# Substitutions in a minibinder against a tail fiber assembly protein

The target is a tail fiber assembly protein from Enterobacteriaceae.

Target sequence: MKYVYSATSNAFYPVALKSSYEATGNWPVDGVDVDESVFATYTGTAPSGKMMEADENGYPVWVSTPPLTHEQQIAIAENEKASRIAESNSFMNSKQWPRKAYIGRLKGDELAQYNLWPDYLDELEAVDTSTAPDITWPEPPSK

Starting binder sequence: SNYSDTIGIHLPGGIPVYRENIKEYVLKLIESGDDSKIVRETINVLLEILKKYDPDYYKYLKKRQ

In silico complex, binder last:
Amino acid sequence: MKYVYSATSNAFYPVALKSSYEATGNWPVDGVDVDESVFATYTGTAPSGKMMEADENGYPVWVSTPPLTHEQQIAIAENEKASRIAESNSFMNSKQWPRKAYIGRLKGDELAQYNLWPDYLDELEAVDTSTAPDITWPEPPSK
Amino acid sequence: SNYSDTIGIHLPGGIPVYRENIKEYVLKLIESGDDSKIVRETINVLLEILKKYDPDYYKYLKKRQ
């Protein structure tokens, strides 16, 4: 099957549908003809660390994926912190530990295990995400 | 998915179809019962791609067509 690649949309258009695109005014004005081998290459799995972009002549090429900015690294660390807090609370709730502790029914070894988790949550809250990506995450208590 | 998995085939109607949702989109078109030339041609193009990429799902869709 024959295709056109548009740099503006970074997408392939089947030539078999050209008349349908033209009927709606949507055929790309910047399209370059590509054969099926080019289509198969760039719609398949990208090489590691690569993404498809248009080159200076409007043809697809692999380019390096941009490195993360520091702000993006901070955002990832904030999400990881929130995820670790949520998993801790979900685990404690699955054991009914907060309710049992409140009503005095959590005792012995189970109470001792539960009491480790508030200390762990305090350590998580103290993590400074502005130091991303160089973060040392505290280890959760044994479950 | 990575960037290459999100680069799709542009279809008539202005809505891009990405690699990860091509199967659901073509099934939706078949189930719509729309017999217009545009929809028939779009279905045939998508089926031809799926025949090469996912021949088992292609066979499933042919039974529903």

All structures and binding outcomes described here are computational predictions, not measurements.

## Step 1: E48→W

Assessed for binding to the target, the E48→W variant is predicted to bind less strongly than the starting design, which serves as the baseline. E48, in the binder's second helix, rests against target M1. With tryptophan there, the binder cannot be placed reliably on the target, so there are no new contacts to compare. The large ring may be hard to accommodate, and the substitution is dropped.

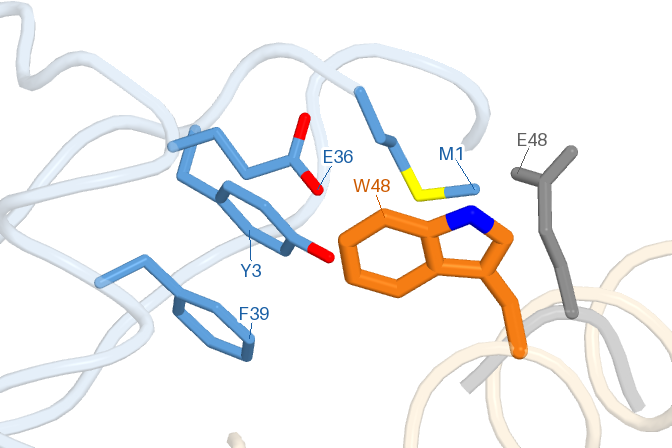
E48→W near target M1, Y3, E36 and F39, with the old side chain in gray, the new one in orange and target residues in blue. Throughout, dashed lines are the polar contacts of just the one model drawn; the description keeps to bonds found in a majority of the models.

## Step 2: P12→W/K52→Y

The predicted affinity conferred by P12→W/K52→Y trails that of the baseline. Binder P12 lies in a loop against target L17, S20 and Y21, while K52, in the second helix, only grazes target E36. The variant has no dependable modelled position. Tryptophan may overfill the space that proline occupies, but the two substitutions cannot be judged separately, and neither is kept.

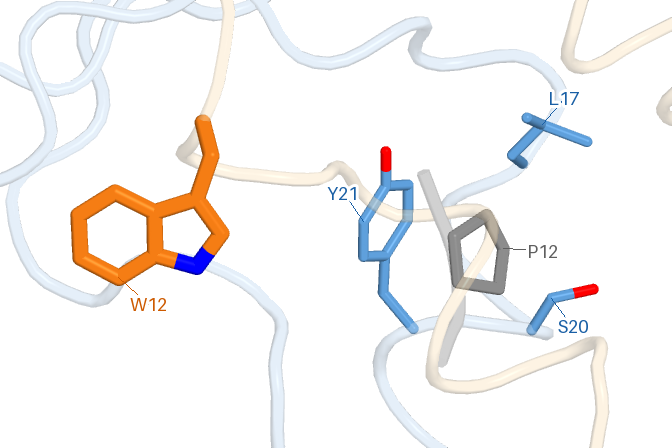
P12→W beside target L17, S20 and Y21, with the variant laid onto the earlier design's pose.

## Step 3: I38→V

Given I38→V, predicted binding to the target stays level. In the binder's second helix, I38 leans on target S20, which valine, one carbon smaller, scarcely reaches. Close packing at this spot appears to contribute little, and the baseline keeps isoleucine.

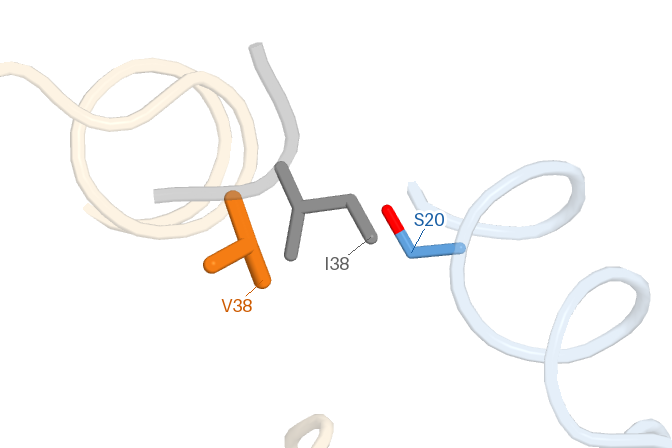
I38→V beside target S20.

## Step 4: S4→E

It would seem that S4→E leaves computed affinity where it was. Neither serine nor glutamate makes a lasting target contact from this position in the binder's N-terminal loop. Elsewhere, binder H10 comes against target A11 and binder K52 against target E36, without evident benefit. The baseline is unchanged.

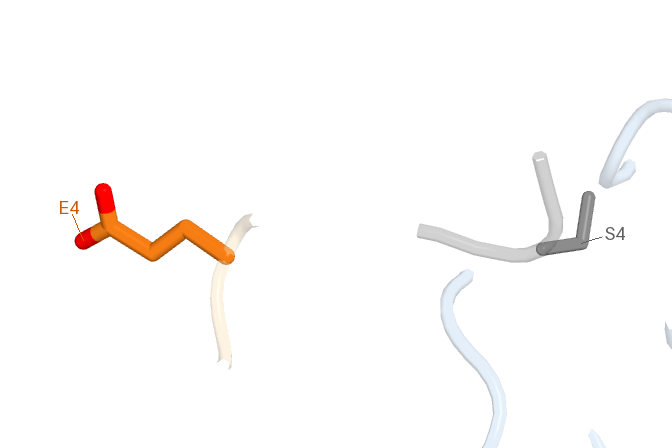
S4→E, with the old binder laid onto the new pose and no target residue near enough to draw.

## Step 5: G13→D

The G13→D variant is predicted to be a far stronger binder than the baseline. Glycine in this binder loop has no stable contact with the target, and aspartate only brushes target N26, which hardly explains so large a gain.

More changes among the neighbours. Binder H10 gains packing against target A11 and a hydrogen bond to target Y13, and the backbone of binder P12 bonds to target T24, although binder L11 loses its backbone bond to target Y21. Replacing a flexible glycine plausibly steadies the loop in a shape that presents these neighbours better. This variant becomes the baseline.

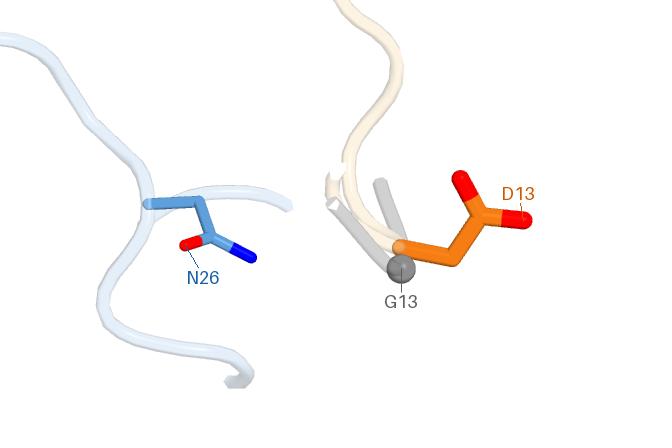
G13→D beside target N26.

## Step 6: H10→W

Introduced into the binder, H10→W gives a predicted affinity that is conserved. From the binder's strand, H10 lies against target A11 and Y13 and makes backbone hydrogen bonds with target F12 and Y21. Tryptophan preserves all of these but gives up the hydrogen bond to Y13, while binder I7 gains contact with target F39. The site appears to accept a larger aromatic ring without rewarding it, and the substitution is not carried forward.

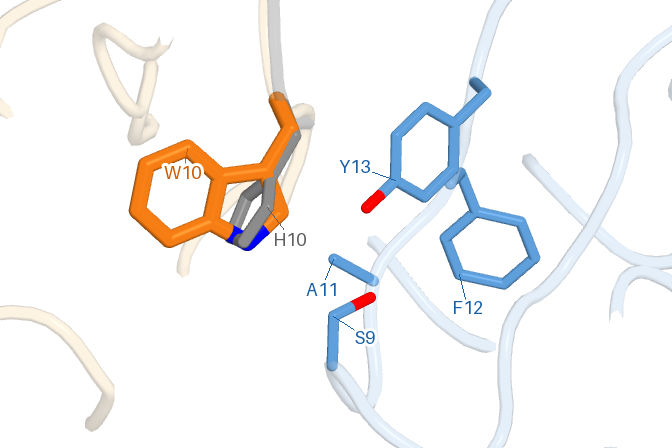
H10→W among target S9, A11, F12 and Y13.

## Step 7: I9→V

When its binding is modelled, the I9→V variant holds the target less strongly than the baseline. I9, in the binder's strand, sits against the hydrophobic target residues P14 and F39. Valine reaches the same pair, but probably fills the space less completely and buries less nonpolar surface. Isoleucine stays.

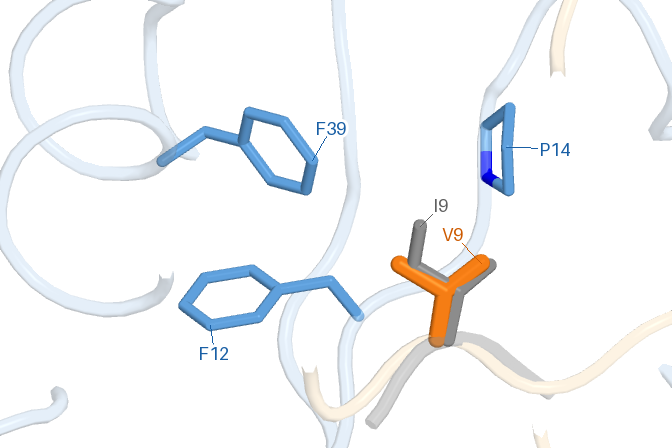
I9→V beside target F12, P14 and F39.

## Step 8: N2→Y

The affinity expected from N2→Y is about equal to that of the baseline. N2, in the binder's N-terminal loop, has no consistent partner, whereas tyrosine reaches target I76. A contact made so near a presumably mobile chain end may be worth little, and the substitution is not adopted.

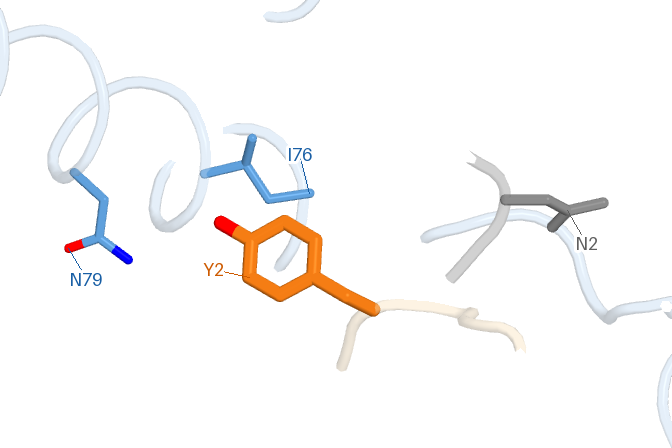
N2→Y near target I76 and N79, with the old binder laid onto the new pose.

## Step 9: I9→F

With I9→F, predicted binding drops sharply. Phenylalanine retains this strand position's contacts with target P14 and F39 and adds target F12, but the adjacent binder residue H10 loses its packing against target A11. The rigid ring may be too bulky to let the strand lie flush. Since the smaller valine also fares worse, the site seems to select for size and shape as well as hydrophobicity. I9 is retained.

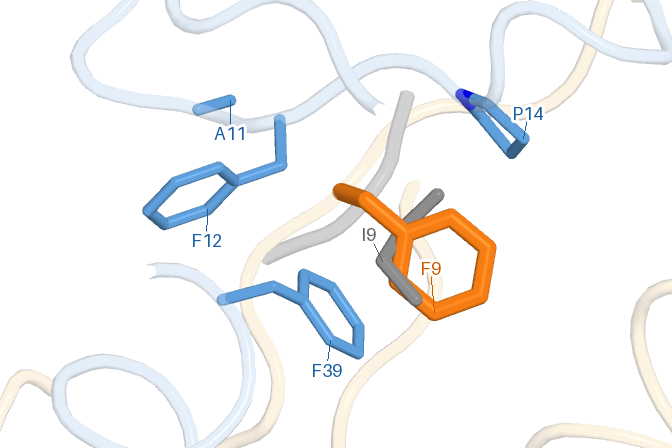
I9→F among target A11, F12, P14 and F39.

## Step 10: G8→L/I49→L

The pair G8→L/I49→L appears to leave modelled affinity lower. Binder G8, just before the strand, shares a backbone hydrogen bond with target F12; leucine loses that bond and lies against target T43 instead. In the binder's second helix, L49 meets target F39 as I49 does, and binder I9 picks up target Y3 and F12. The lost backbone bond is a plausible cause, although neither substitution is tested alone. Both are set aside.

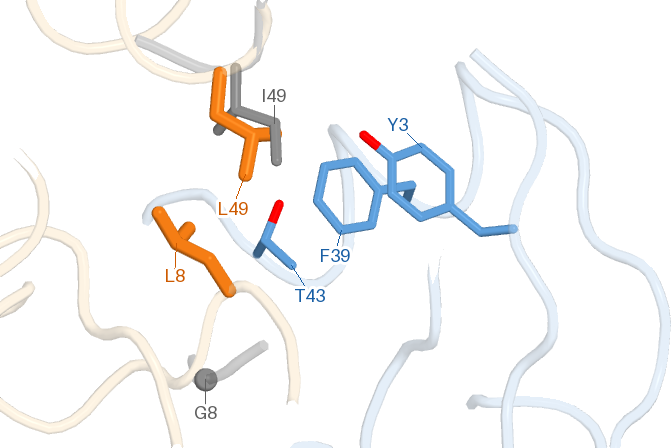
G8→L/I49→L near target Y3, F39 and T43, with the old binder laid onto the new pose.

## Step 11: I7→A/H10→F

The I7→A/H10→F variant is, by prediction, a much stronger binder than the baseline. In the binder's N-terminal loop, I7 contacts target M52. Alanine keeps that contact, adds target F12 and forms a backbone-to-backbone hydrogen bond with target Y42. In the strand, F10 preserves the backbone bonds with target F12 and Y21 and the packing against target Y13. It loses the hydrogen bond to Y13 and exchanges target A11 for N26.

Nearby, binder D5 gains a backbone bond with target M52, and binder T6 settles against target A46 and W62, while binder E48 parts from target M1. The smaller residue at position 7 may let the loop approach more closely, and phenylalanine may suit the aromatic Y13, but their contributions cannot be separated. Both enter the baseline.

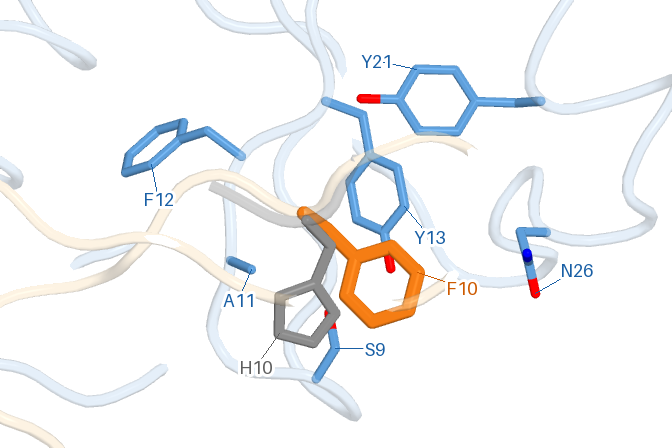
H10→F among target S9, A11, F12, Y13, Y21 and N26.

## Step 12: T42→M

Placed in the binder, T42→M gives a computed affinity that is essentially unchanged. Threonine in the second helix makes only glancing contact with target L17, and the longer methionine does no more. Binder I38 loses its contact with target S20, again with no apparent cost. The baseline keeps T42.

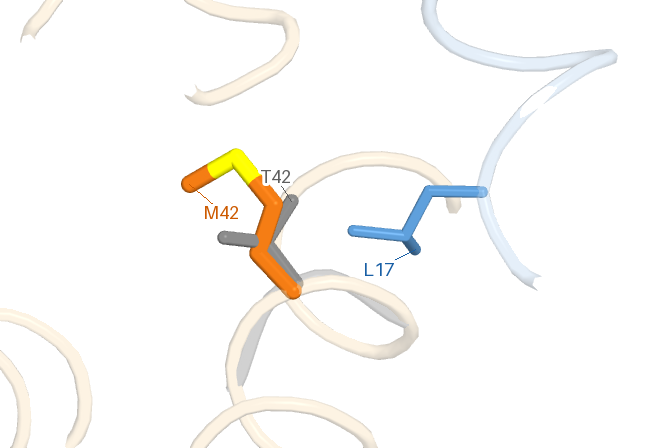
T42→M beside target L17.

## Step 13: G8→P

Assessed against the target, the G8→P variant is expected to bind more strongly than the baseline. Proline keeps this loop position's backbone hydrogen bond with target F12, which is lost in the leucine-containing variant, and adds contact with target A11. In the binder's first helix, R19 gains hydrogen bonds to target T43 and the backbone of target A40, along with packing against T43. Binder T6 loses target W62.

Proline restricts backbone rotation and may hold the entry to the strand in a shape suited to pairing with the target. It is carried into the baseline.

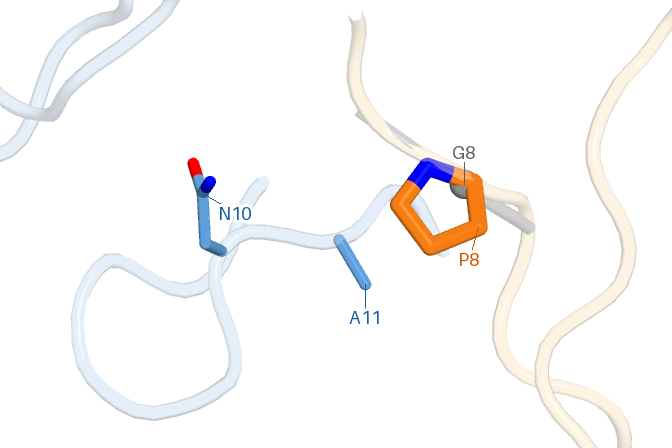
G8→P beside target N10 and A11.

## Step 14: P12→L

The modelled affinity conferred by P12→L falls short of the baseline's. In its loop, binder P12 nestles against target L17, S20 and Y21, and its backbone bonds to target T24 and N26. Leucine keeps only the S20 contact and the N26 bond, and binder I49 loses target Y3. Proline's compact ring probably supplies both the fit and the loop geometry, a reading consistent with step 2. P12 remains.

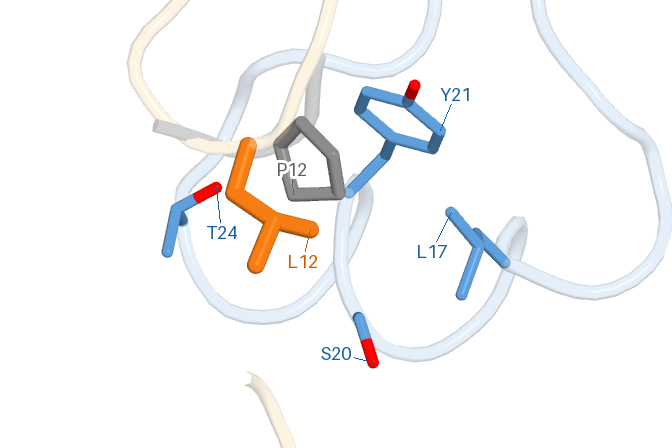
P12→L beside target L17, S20, Y21 and T24.

## Step 15: D5→Y

Given D5→Y, expected binding holds steady. Both residues at this binder loop position lie against target M51 and share a backbone hydrogen bond with target M52, and tyrosine also reaches target T65. The useful interaction may be mainly the backbone one, which either residue provides. The baseline keeps aspartate.

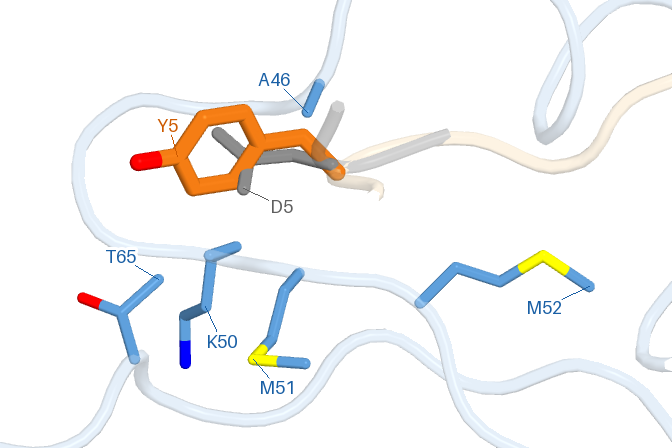
D5→Y among target A46, K50, M51, M52 and T65.

## Step 16: E41→Y

It would seem that E41→Y leaves predicted affinity much as it was. Glutamate in the binder's second helix hydrogen-bonds to target S20, whereas tyrosine rests against S20 and A23. Binder I38 shifts from target S20 to T24, and binder V45 and E48 gain target Y21 and L17, respectively. However, binder I9 loses target P14 and binder P12 loses target L17. The gains and losses may cancel, and the substitution is not kept.

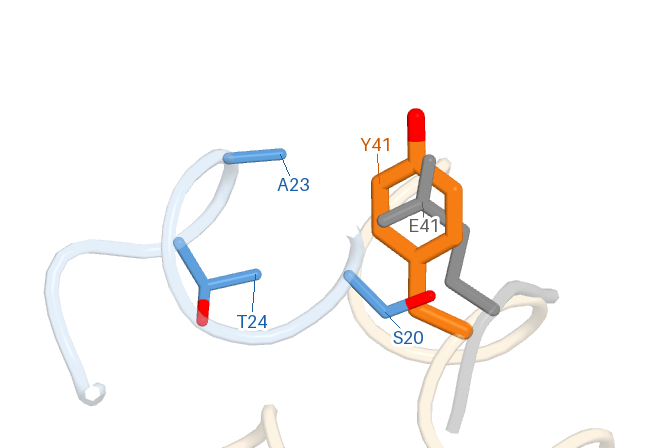
E41→Y near target S20, A23 and T24, with the old binder laid onto the new pose.

## The final design: I7→A/G8→P/H10→F/G13→D

The best design of the series is the variant from step 13. It is predicted to bind far more strongly than the starting design, and its interface is modelled with confidence.

Final binder sequence: SNYSDTAPIFLPDGIPVYRENIKEYVLKLIESGDDSKIVRETINVLLEILKKYDPDYYKYLKKRQ

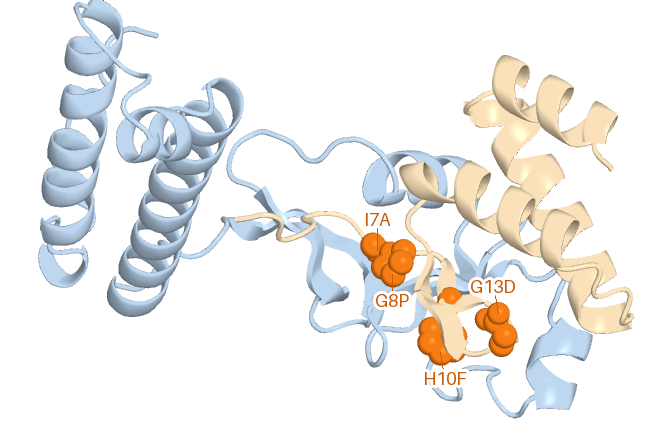
The whole final complex, with the target in pale blue, the binder in pale orange and the side chains of I7→A/G8→P/H10→F/G13→D as orange spheres.

## What the target wants from a binder

The predictions favor a binder whose residues 5 to 12 lie closely along the target, with backbone hydrogen bonds to target M52, Y42, F12, Y21, T24 and N26. Within that stretch they favor a small alanine at 7 together with an aromatic phenylalanine at 10, proline at 8 and 12, and isoleucine at 9 against target P14 and F39. Aspartate is preferred to glycine at 13, perhaps for its effect on loop shape.

The helices add supporting contacts, including binder R19 with target T43, and binder V45 and I49 with the hydrophobic surface around target M1, P14 and F39. The substitutions tried at binder positions 2, 4, 5, 38, 41 and 42 make little predicted difference, even where they add contacts.

The predictions disfavor valine and especially phenylalanine at binder position 9, leucine at 12 and tryptophan at 48, as well as the pairs P12→W/K52→Y and G8→L/I49→L. Overall, they appear to reward backbone pairing and closely fitting side chains more than added bulk.